Designing a Minibinder Against Phosphinothricin N-Acetyltransferase

Phosphinothricin N-acetyltransferase is an enzyme that inactivates the herbicide phosphinothricin by acetylating it. The site considered here comprises its N-terminal segment, nearby loops and two helices.

Target sequence: MSPERRPVEIRPATAADMAAVCDIVNHYIETSTVNFRTEPQTPQEWIDDLERLQDRYPWLVAEVEGVVAGIAYAGPWKARNAYDWTVESTVYVSHRHQRLGLGSTLYTHLLKSMEAQGFKSVVAVIGLPNDPSVRLHEALGYTARGTLRAAGYKHGGWHDVGFWQRDFELPAPPRPVRPVTQI

The starting binder, a helical protein of 71 residues: SSPLADFLADGFSEDGFFNALQDAQYLAQHPEYDEEAKSIFRQLYKHAPPENRKLVEYEYYLFFGSKEALR

A model of the two together, with the target as the first chain:
């Protein structure tokens, strides 16, 4: 007889989640070059970003047994209106919850939402080297689009940044993107 | 019914695929269910469109570290 399953829950992020999200991301800011920030962030900075973006873009957290263990979120690629159909995606998984499929689960839900909203293109910006992130993105249908060499300086060295892109099938001309709250 | 059974019965829908994938991921967290998880991954690989097969290969490797082919 199988034990009772303990699901991973994927749900919209709330302001109450942002302290945990901040801790997850600050681990990577402090211990690695995969995030180009050089100083830790505050929970309030995350709350401010969530409140600014959540009505238009998906912001999702993964819970494992009541613990926030990951985040995936989208935001605008660039401010000019011709970019309205291009979105940037980001994912972080707690270093304490690695190798549980959380990154792919979060991104699967994020991509489904963005496709339903009518976005044409999703871009991920990856600080290099980061083979686990590259493999994840490519498994989810992103394709490499280029590398900027020595784009950032952190922890005593220059680091490259790479761009990965996933396209969705859309007609031309596209309809206006639907806010995430309307899908 | 199980998420895999639903996927097989619903004509291999995209929603059914991802529900079954989540089930396989959950089972794969528990070594005593490795063979059940592997069985689900193999069925998903067999019936998924080509773009989702890459995801199945990635997930299988993530949990089991094997070069055993799903194909």
């Amino acid at each position: 007889m199988s034990p009772e399953r303990r699901p991973v829950e994927i749900r919209p992020a709330t302001a109450a989640d942002m302290a945990a999200v901040c801790d997850i991301v600050n681990h990577y800011i402090e211990t690695s070059t995969v995030n180009f920030r050089t100083e830790p962030q505050t929970p309030q900075e995350w709350i401010d970003d969530l409140e600014r973006l959540q009505d238009r873009y998906p912001w999702l957290v993964a819970e494992v047994e009541g613990v926030v263990a990951g985040i995936a979120y989208a935001g605008p690629w660039k401010a000019r209106n011709a970019y309205d159909w291009t979105v940037e995606s980001t994912v972080y998984v707690s270093h304490r919850h690695q190798r549980l499929g959380l990154g792919s689960t979060l991104y699967t839900h994020l991509l489904k939402s963005m496709e339903a909203q009518g976005f044409k293109s999703v871009v991920a910006v990856i600080g290099l080297p980061n083979d686990p992130s590259v493999r994840l993105h490519e498994a989810l249908g992103y394709t490499a689009r280029g590398t900027l060499r020595a784009a950032g300086y952190k922890h005593g060295g220059w680091h490259d940044v790479g761009f990965w892109q996933r396209d969705f099938e859309l007609p031309a001309p596209p309809r206006p993107v639907r806010p995430v709250t309307q899908i | 019914s199980s998420p895999l059974a639903d996927f097989l019965a619903d004509g291999f829908s995209e929603d059914g695929f991802f529900n079954a994938l989540q089930d396989a991921q959950y089972l794969a967290q528990h070594p005593e269910y490795d063979e059940e998880a592997k069985s689900i991954f193999r069925q998903l690989y067999k019936h998924a469109p080509p773009e989702n097969r890459k995801l199945v290969e990635y997930e299988y490797y993530l949990f089991f570290g094997s070069k055993e082919a799903l194909r």

All structures and binding outcomes here were computed, and no affinity measurement backs them. Each candidate was made by mutating the best binder so far, the running best, and was compared with it.

The first candidate, with F18A and L62W, was likely a poorer binder than the start. It removed an aromatic ring from the binder's second helix and added one to its fourth. Neither design could be placed reliably on the target, so contacts offered no explanation.

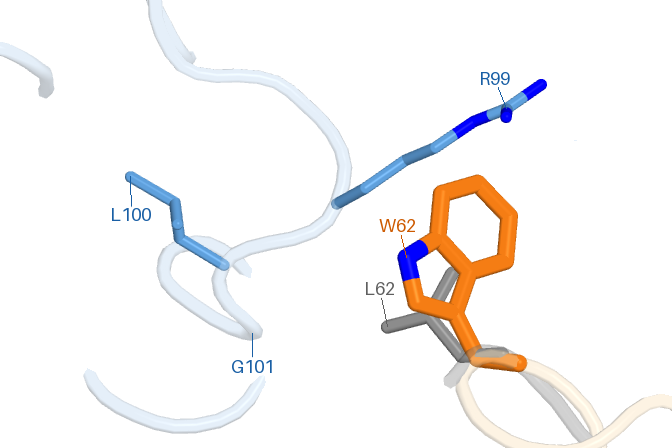
L62W near target R99, L100 and G101, with the old side chain gray, the new one orange and target residues blue. Only one of the repeated predictions is pictured each time, with dashes for its possible hydrogen bonds; the text counts only contacts that most of the models share.

What L27S and Y58V did together was reduce predicted binding. Both shrank side chains, in the second and fourth helices respectively, but again neither design had a dependable position to interpret.

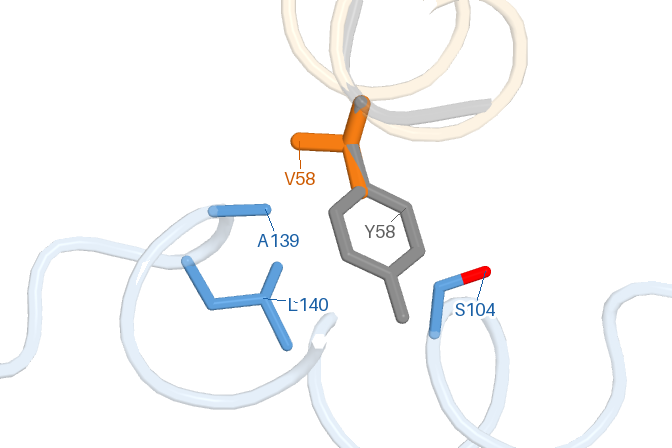
Y58V near target S104, A139 and L140, with the old binder laid onto the new pose.

Judged against the running best, the Q25L variant's predicted hold on the target was firmer. The binder now had a defined position, with L25 in its second helix grazing the target loop at R99, L100 and G101. Leucine may suit the greasy L100 better than a polar amide does, although so light a contact hardly explains the whole gain. Q25L was carried forward.

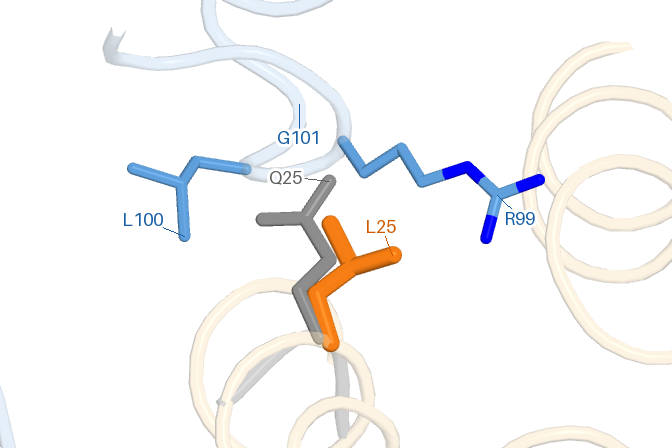
Q25L beside target R99, L100 and G101, with the old binder laid onto the new pose.

L55Y gave what was likely a far poorer binder. L55, in the fourth helix, had rested against target S104 and L140, and with tyrosine the model could no longer place the binder reliably. The large, hydroxyl-bearing ring probably did not fit where leucine had.

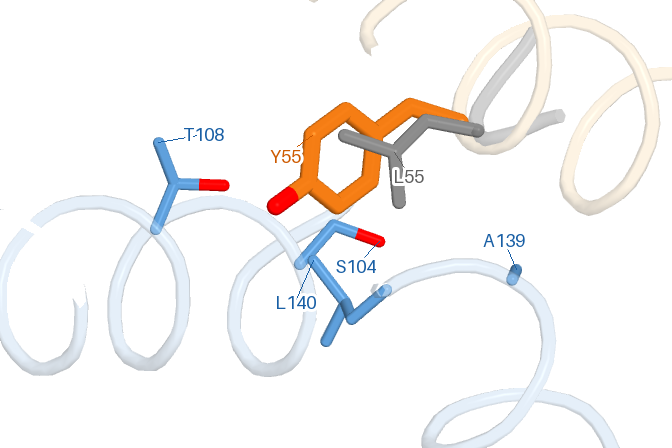
L55Y near target S104, T108, A139 and L140, with the variant laid onto the earlier pose.

The effect of E14I with L25F was to weaken predicted binding, and the docking became uncertain. Isoleucine could not keep the salt bridge from binder E14, in the second helix, to target K112, while phenylalanine added bulk beside the target's L100 loop. Either could have been responsible.

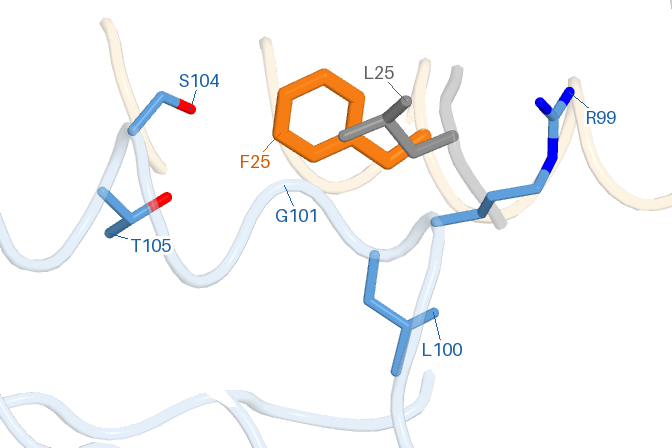
L25F near target R99, L100, G101, S104 and T105.

With L25M, L55D and Y58K, the modelled hold was far looser, and no clear binding position remained. Binder Y58 had lain against target R135, L136 and A139. Lysine there would bring a positive charge toward an arginine, and aspartate at 55 a negative one toward the nonpolar L140. Both seemed unfavorable, but neither could be separated from the methionine at 25.

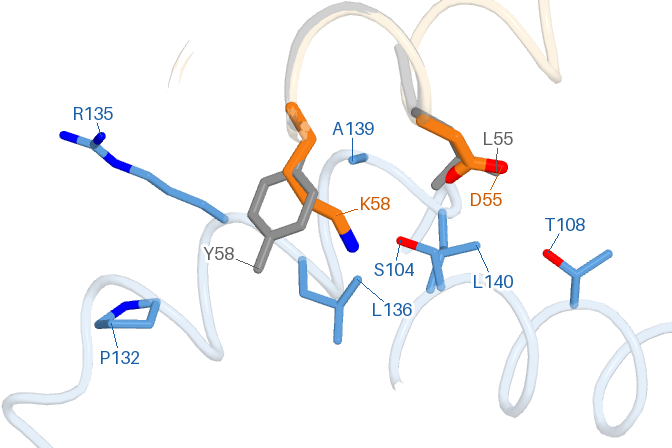
Y58K and L55D near target S104, R135, L136, A139 and L140, with the variant laid onto the earlier pose.

The candidate with Y26F, Q29D and L55K was likely a far poorer binder, and its placement was unreliable. In the second helix, Y26 had covered target P3 through R6 and hydrogen-bonded to the backbone of E4, while Q29 had bonded to the backbone of target R99. The mutations removed the tyrosine hydroxyl, replaced the amide with a shorter acid and put a charge at 55, leaving several plausible causes.

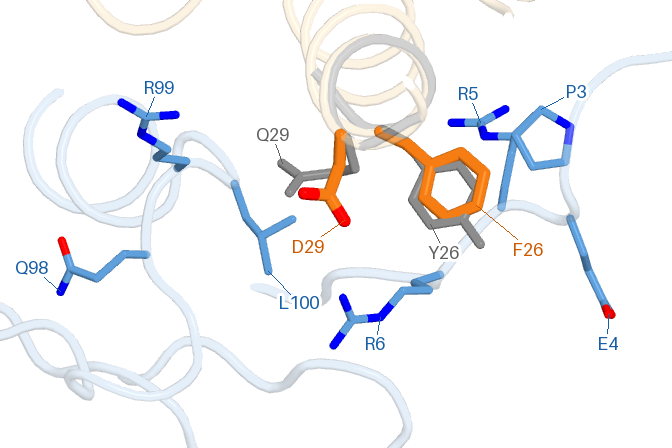
Y26F and Q29D near target P3 through R6 and Q98 through L100, with the variant laid onto the earlier pose.

Together, D23H and Y33W lowered predicted binding and left the docking unresolved. Binder D23 had only brushed target R5, whereas Y33, in a binder loop, had touched the target's first three residues and hydrogen-bonded to the backbone of M1. Tryptophan may have disturbed that arrangement, though the histidine could also have contributed.

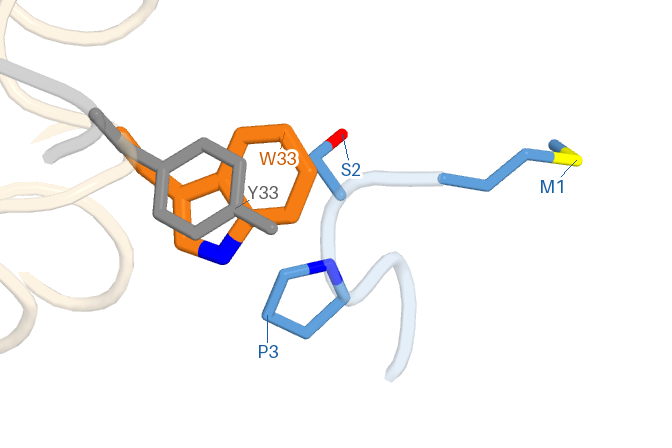
Y33W near target M1, S2 and P3.

The predicted hold of the Q22N and H30E variant was firmer. In the second helix, Q22 had touched target V8 and bonded to the backbone of L100; the shorter asparagine bonded to target R5 instead. Binder loop residue 30 stayed against target P3. Elsewhere, binder F18 met target S104 and binder L62 met target R99, suggesting a shift across the interface. Both mutations were kept, with their separate contributions unknown.

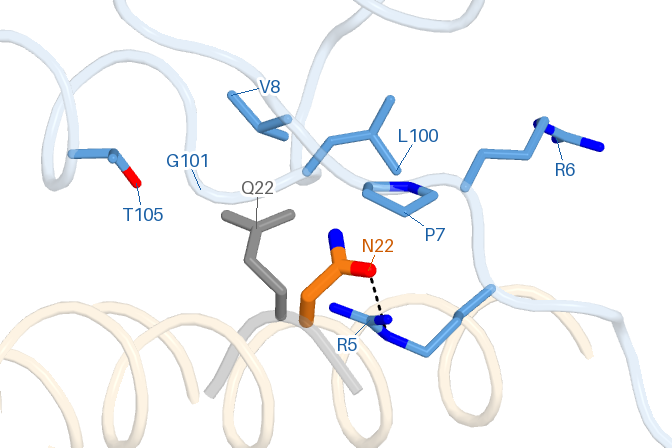
Q22N among target R5 through V8, L100, G101 and T105.

Y26L and F63N made for what was likely a far poorer binder, with no trustworthy placement. Y26 had lain against target R5, R6 and L100, bonding to the backbone of R6, and F63 in the fourth helix had leaned on target R99. Two broad aromatic surfaces disappeared at once, along with the tyrosine hydroxyl.

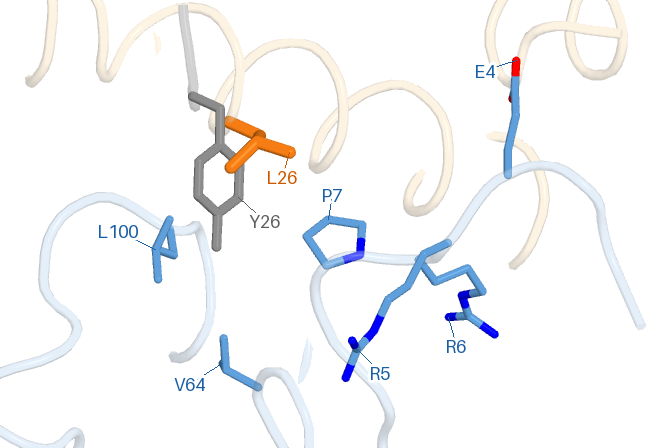
Y26L near target E4 through P7, V64 and L100.

What Y26F and L55I did was reduce predicted binding, though the binder stayed docked. F26 lay along target P3 through R6 but lost the hydrogen bond and the contact with L100. I55 kept only L140, where leucine had also reached target S104 and A139, and binder L62 no longer rested on target R99. Even conservative changes thinned the interface, suggesting that the hydroxyl, leucine's shape or both mattered.

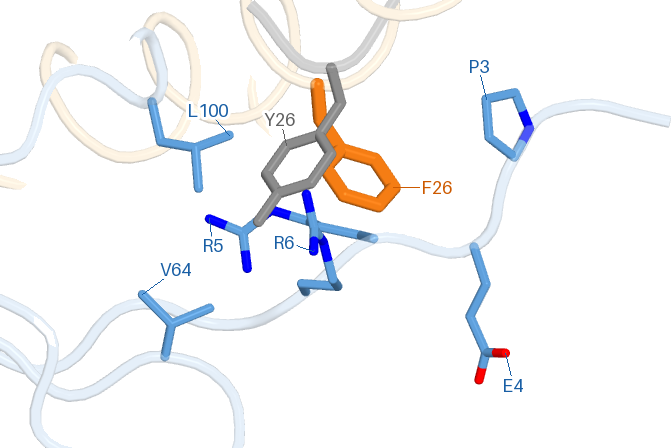
Y26F near target P3 through R6, V64 and L100.

With E14D, Y26E and Q29L, the expected hold was far looser, and the binder lost its defined position. The mutations shortened the acid that reached target K112, replaced the ring at 26 with a charge and removed the amide that bonded to target R99. Any of these could have hurt.

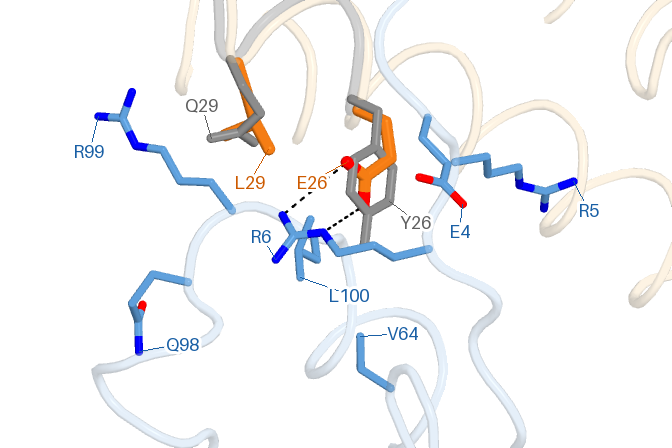
Y26E and Q29L near target E4 through R6 and Q98 through L100.

The candidate with E30D, Y58F and L62E was likely a better binder. E62 formed a salt bridge with target R135, replacing leucine's contacts with R99. F58 kept tyrosine's contacts with target R135, L136 and A139, so the hydroxyl seemed dispensable, while D30 no longer touched the target consistently. Binder N22 gained contact with target V8 and hydrogen bonds to T105 and the L100 backbone. Meanwhile, binder Y26 lost target R5 and its bond to R6, and binder Y61 left target R135. The new charge pair was a plausible but untested cause of the gain, and all three mutations were kept.

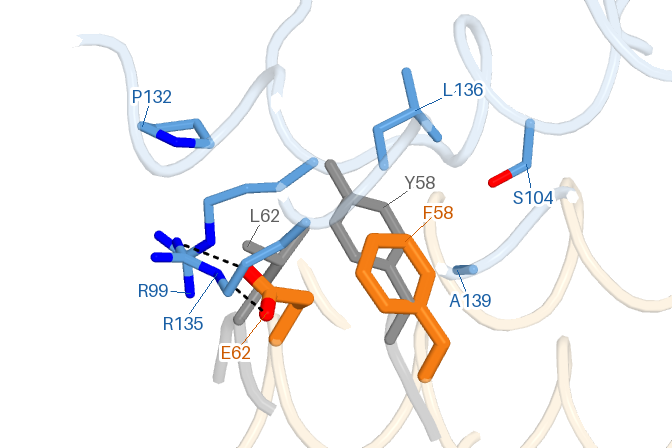
Y58F and L62E near target R99, R135, L136 and A139.

D23Y and L27I, both in the second helix, boosted predicted binding. Y23 gave up aspartate's salt bridge with target R5 but spread across E4, R5 and P7. I27 settled against target P3, where leucine had only skimmed R5. Binder S1 also gained a backbone hydrogen bond to target R5, binder D15 a salt bridge with target R6, and binder Y26 a contact with target E4. Broader coverage of the target's N-terminal segment probably outweighed the lost charge pair. Both mutations were carried forward.

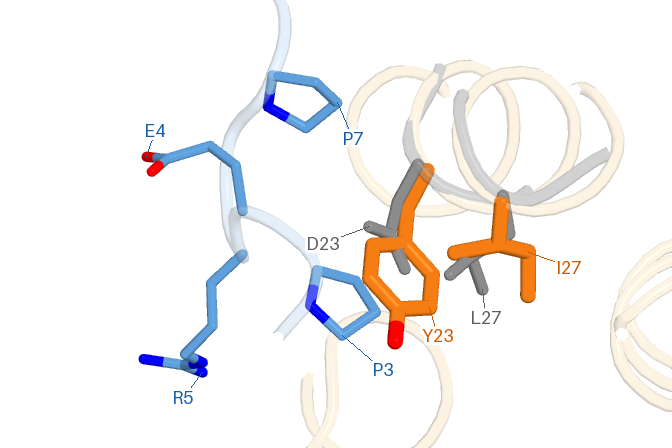
D23Y and L27I beside target P3, E4, R5 and P7.

The modelled hold of the F41L and F63N variant was neither firmer nor looser, so the running best stood. Position 41, in the third helix, made no lasting target contact either way. N63 still touched target R99 but lost the backbone hydrogen bond, while binder L55 regained target S104. This tolerance hinted that Y26L had been the costlier partner of F63N earlier, although the surrounding design had since changed.

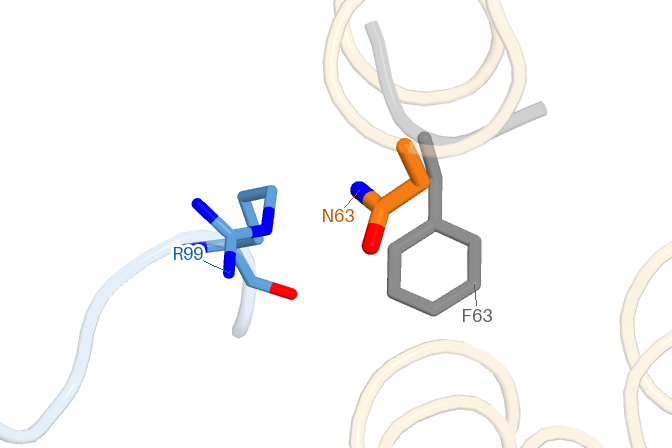
F63N beside target R99.

N22Y and Y23E yielded what was likely a poorer binder. Y22 touched target P7, V8 and L100 but lacked asparagine's hydrogen bonds, and E23 made no stable contact where tyrosine had covered target E4, R5 and P7. Binder S1 and P3 also lost target R5, and binder N19 lost target R6. Added contact between binder E62 and target R135 apparently did not compensate.

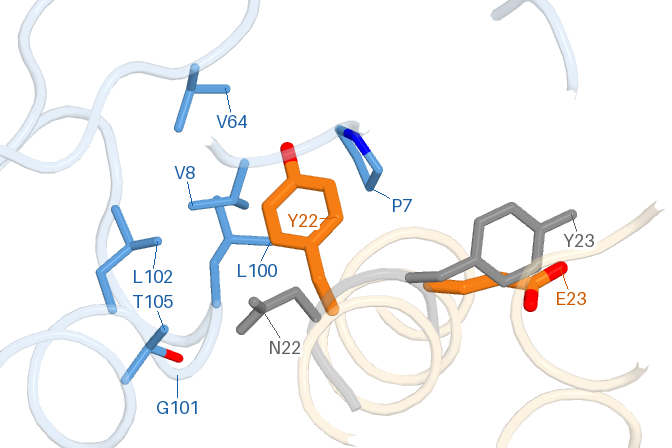
N22Y and Y23E near target P7, V8, L100, G101 and T105.

The best design overall was therefore the candidate that introduced D23Y and L27I. It differed from the start by Q22N, D23Y, Q25L, L27I, H30D, Y58F and L62E, and was predicted to bind far better, with a confidently modelled interface.

Final sequence: SSPLADFLADGFSEDGFFNALNYALYIAQDPEYDEEAKSIFRQLYKHAPPENRKLVEFEYYEFFGSKEALR

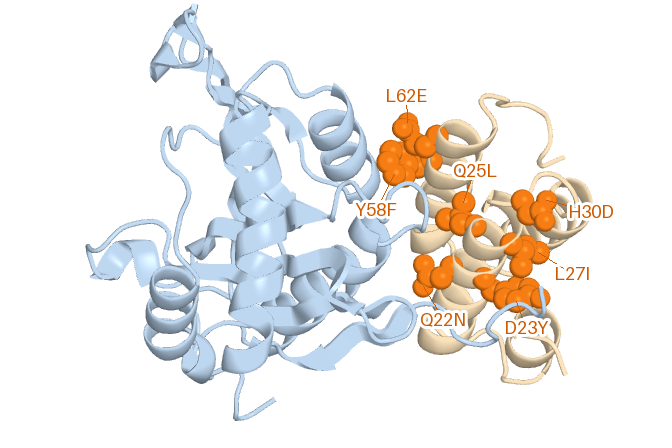
The final complex, with the target pale blue, the binder pale orange and side chains that differ from the start shown as orange spheres.

For this target, the predictions favored an interface carried mainly by the binder's second and fourth helices. On the second, they favored tyrosines at 23 and 26 and isoleucine at 27 to cover the target's N-terminal segment, with Y26 also hydrogen-bonding to target E65. Leucine at 25 suited target L100, and amides at 22 and 29 supplied hydrogen bonds to that loop's backbone. Binder F18 lay against target T105 and T108.

On the fourth helix, they favored leucine at 55 and an aromatic ring at 58 against the patch formed by target L136, A139 and L140, with more latitude at 63. Acids at binder positions 6, 14, 15 and 62 paired with target R5, K112, R6 and R135 respectively. The predictions argued against bulk or charge at 55, replacing Y26, and giving up the acid at 14 or the amides at 22 and 29, although only the cost of L55Y was seen in isolation.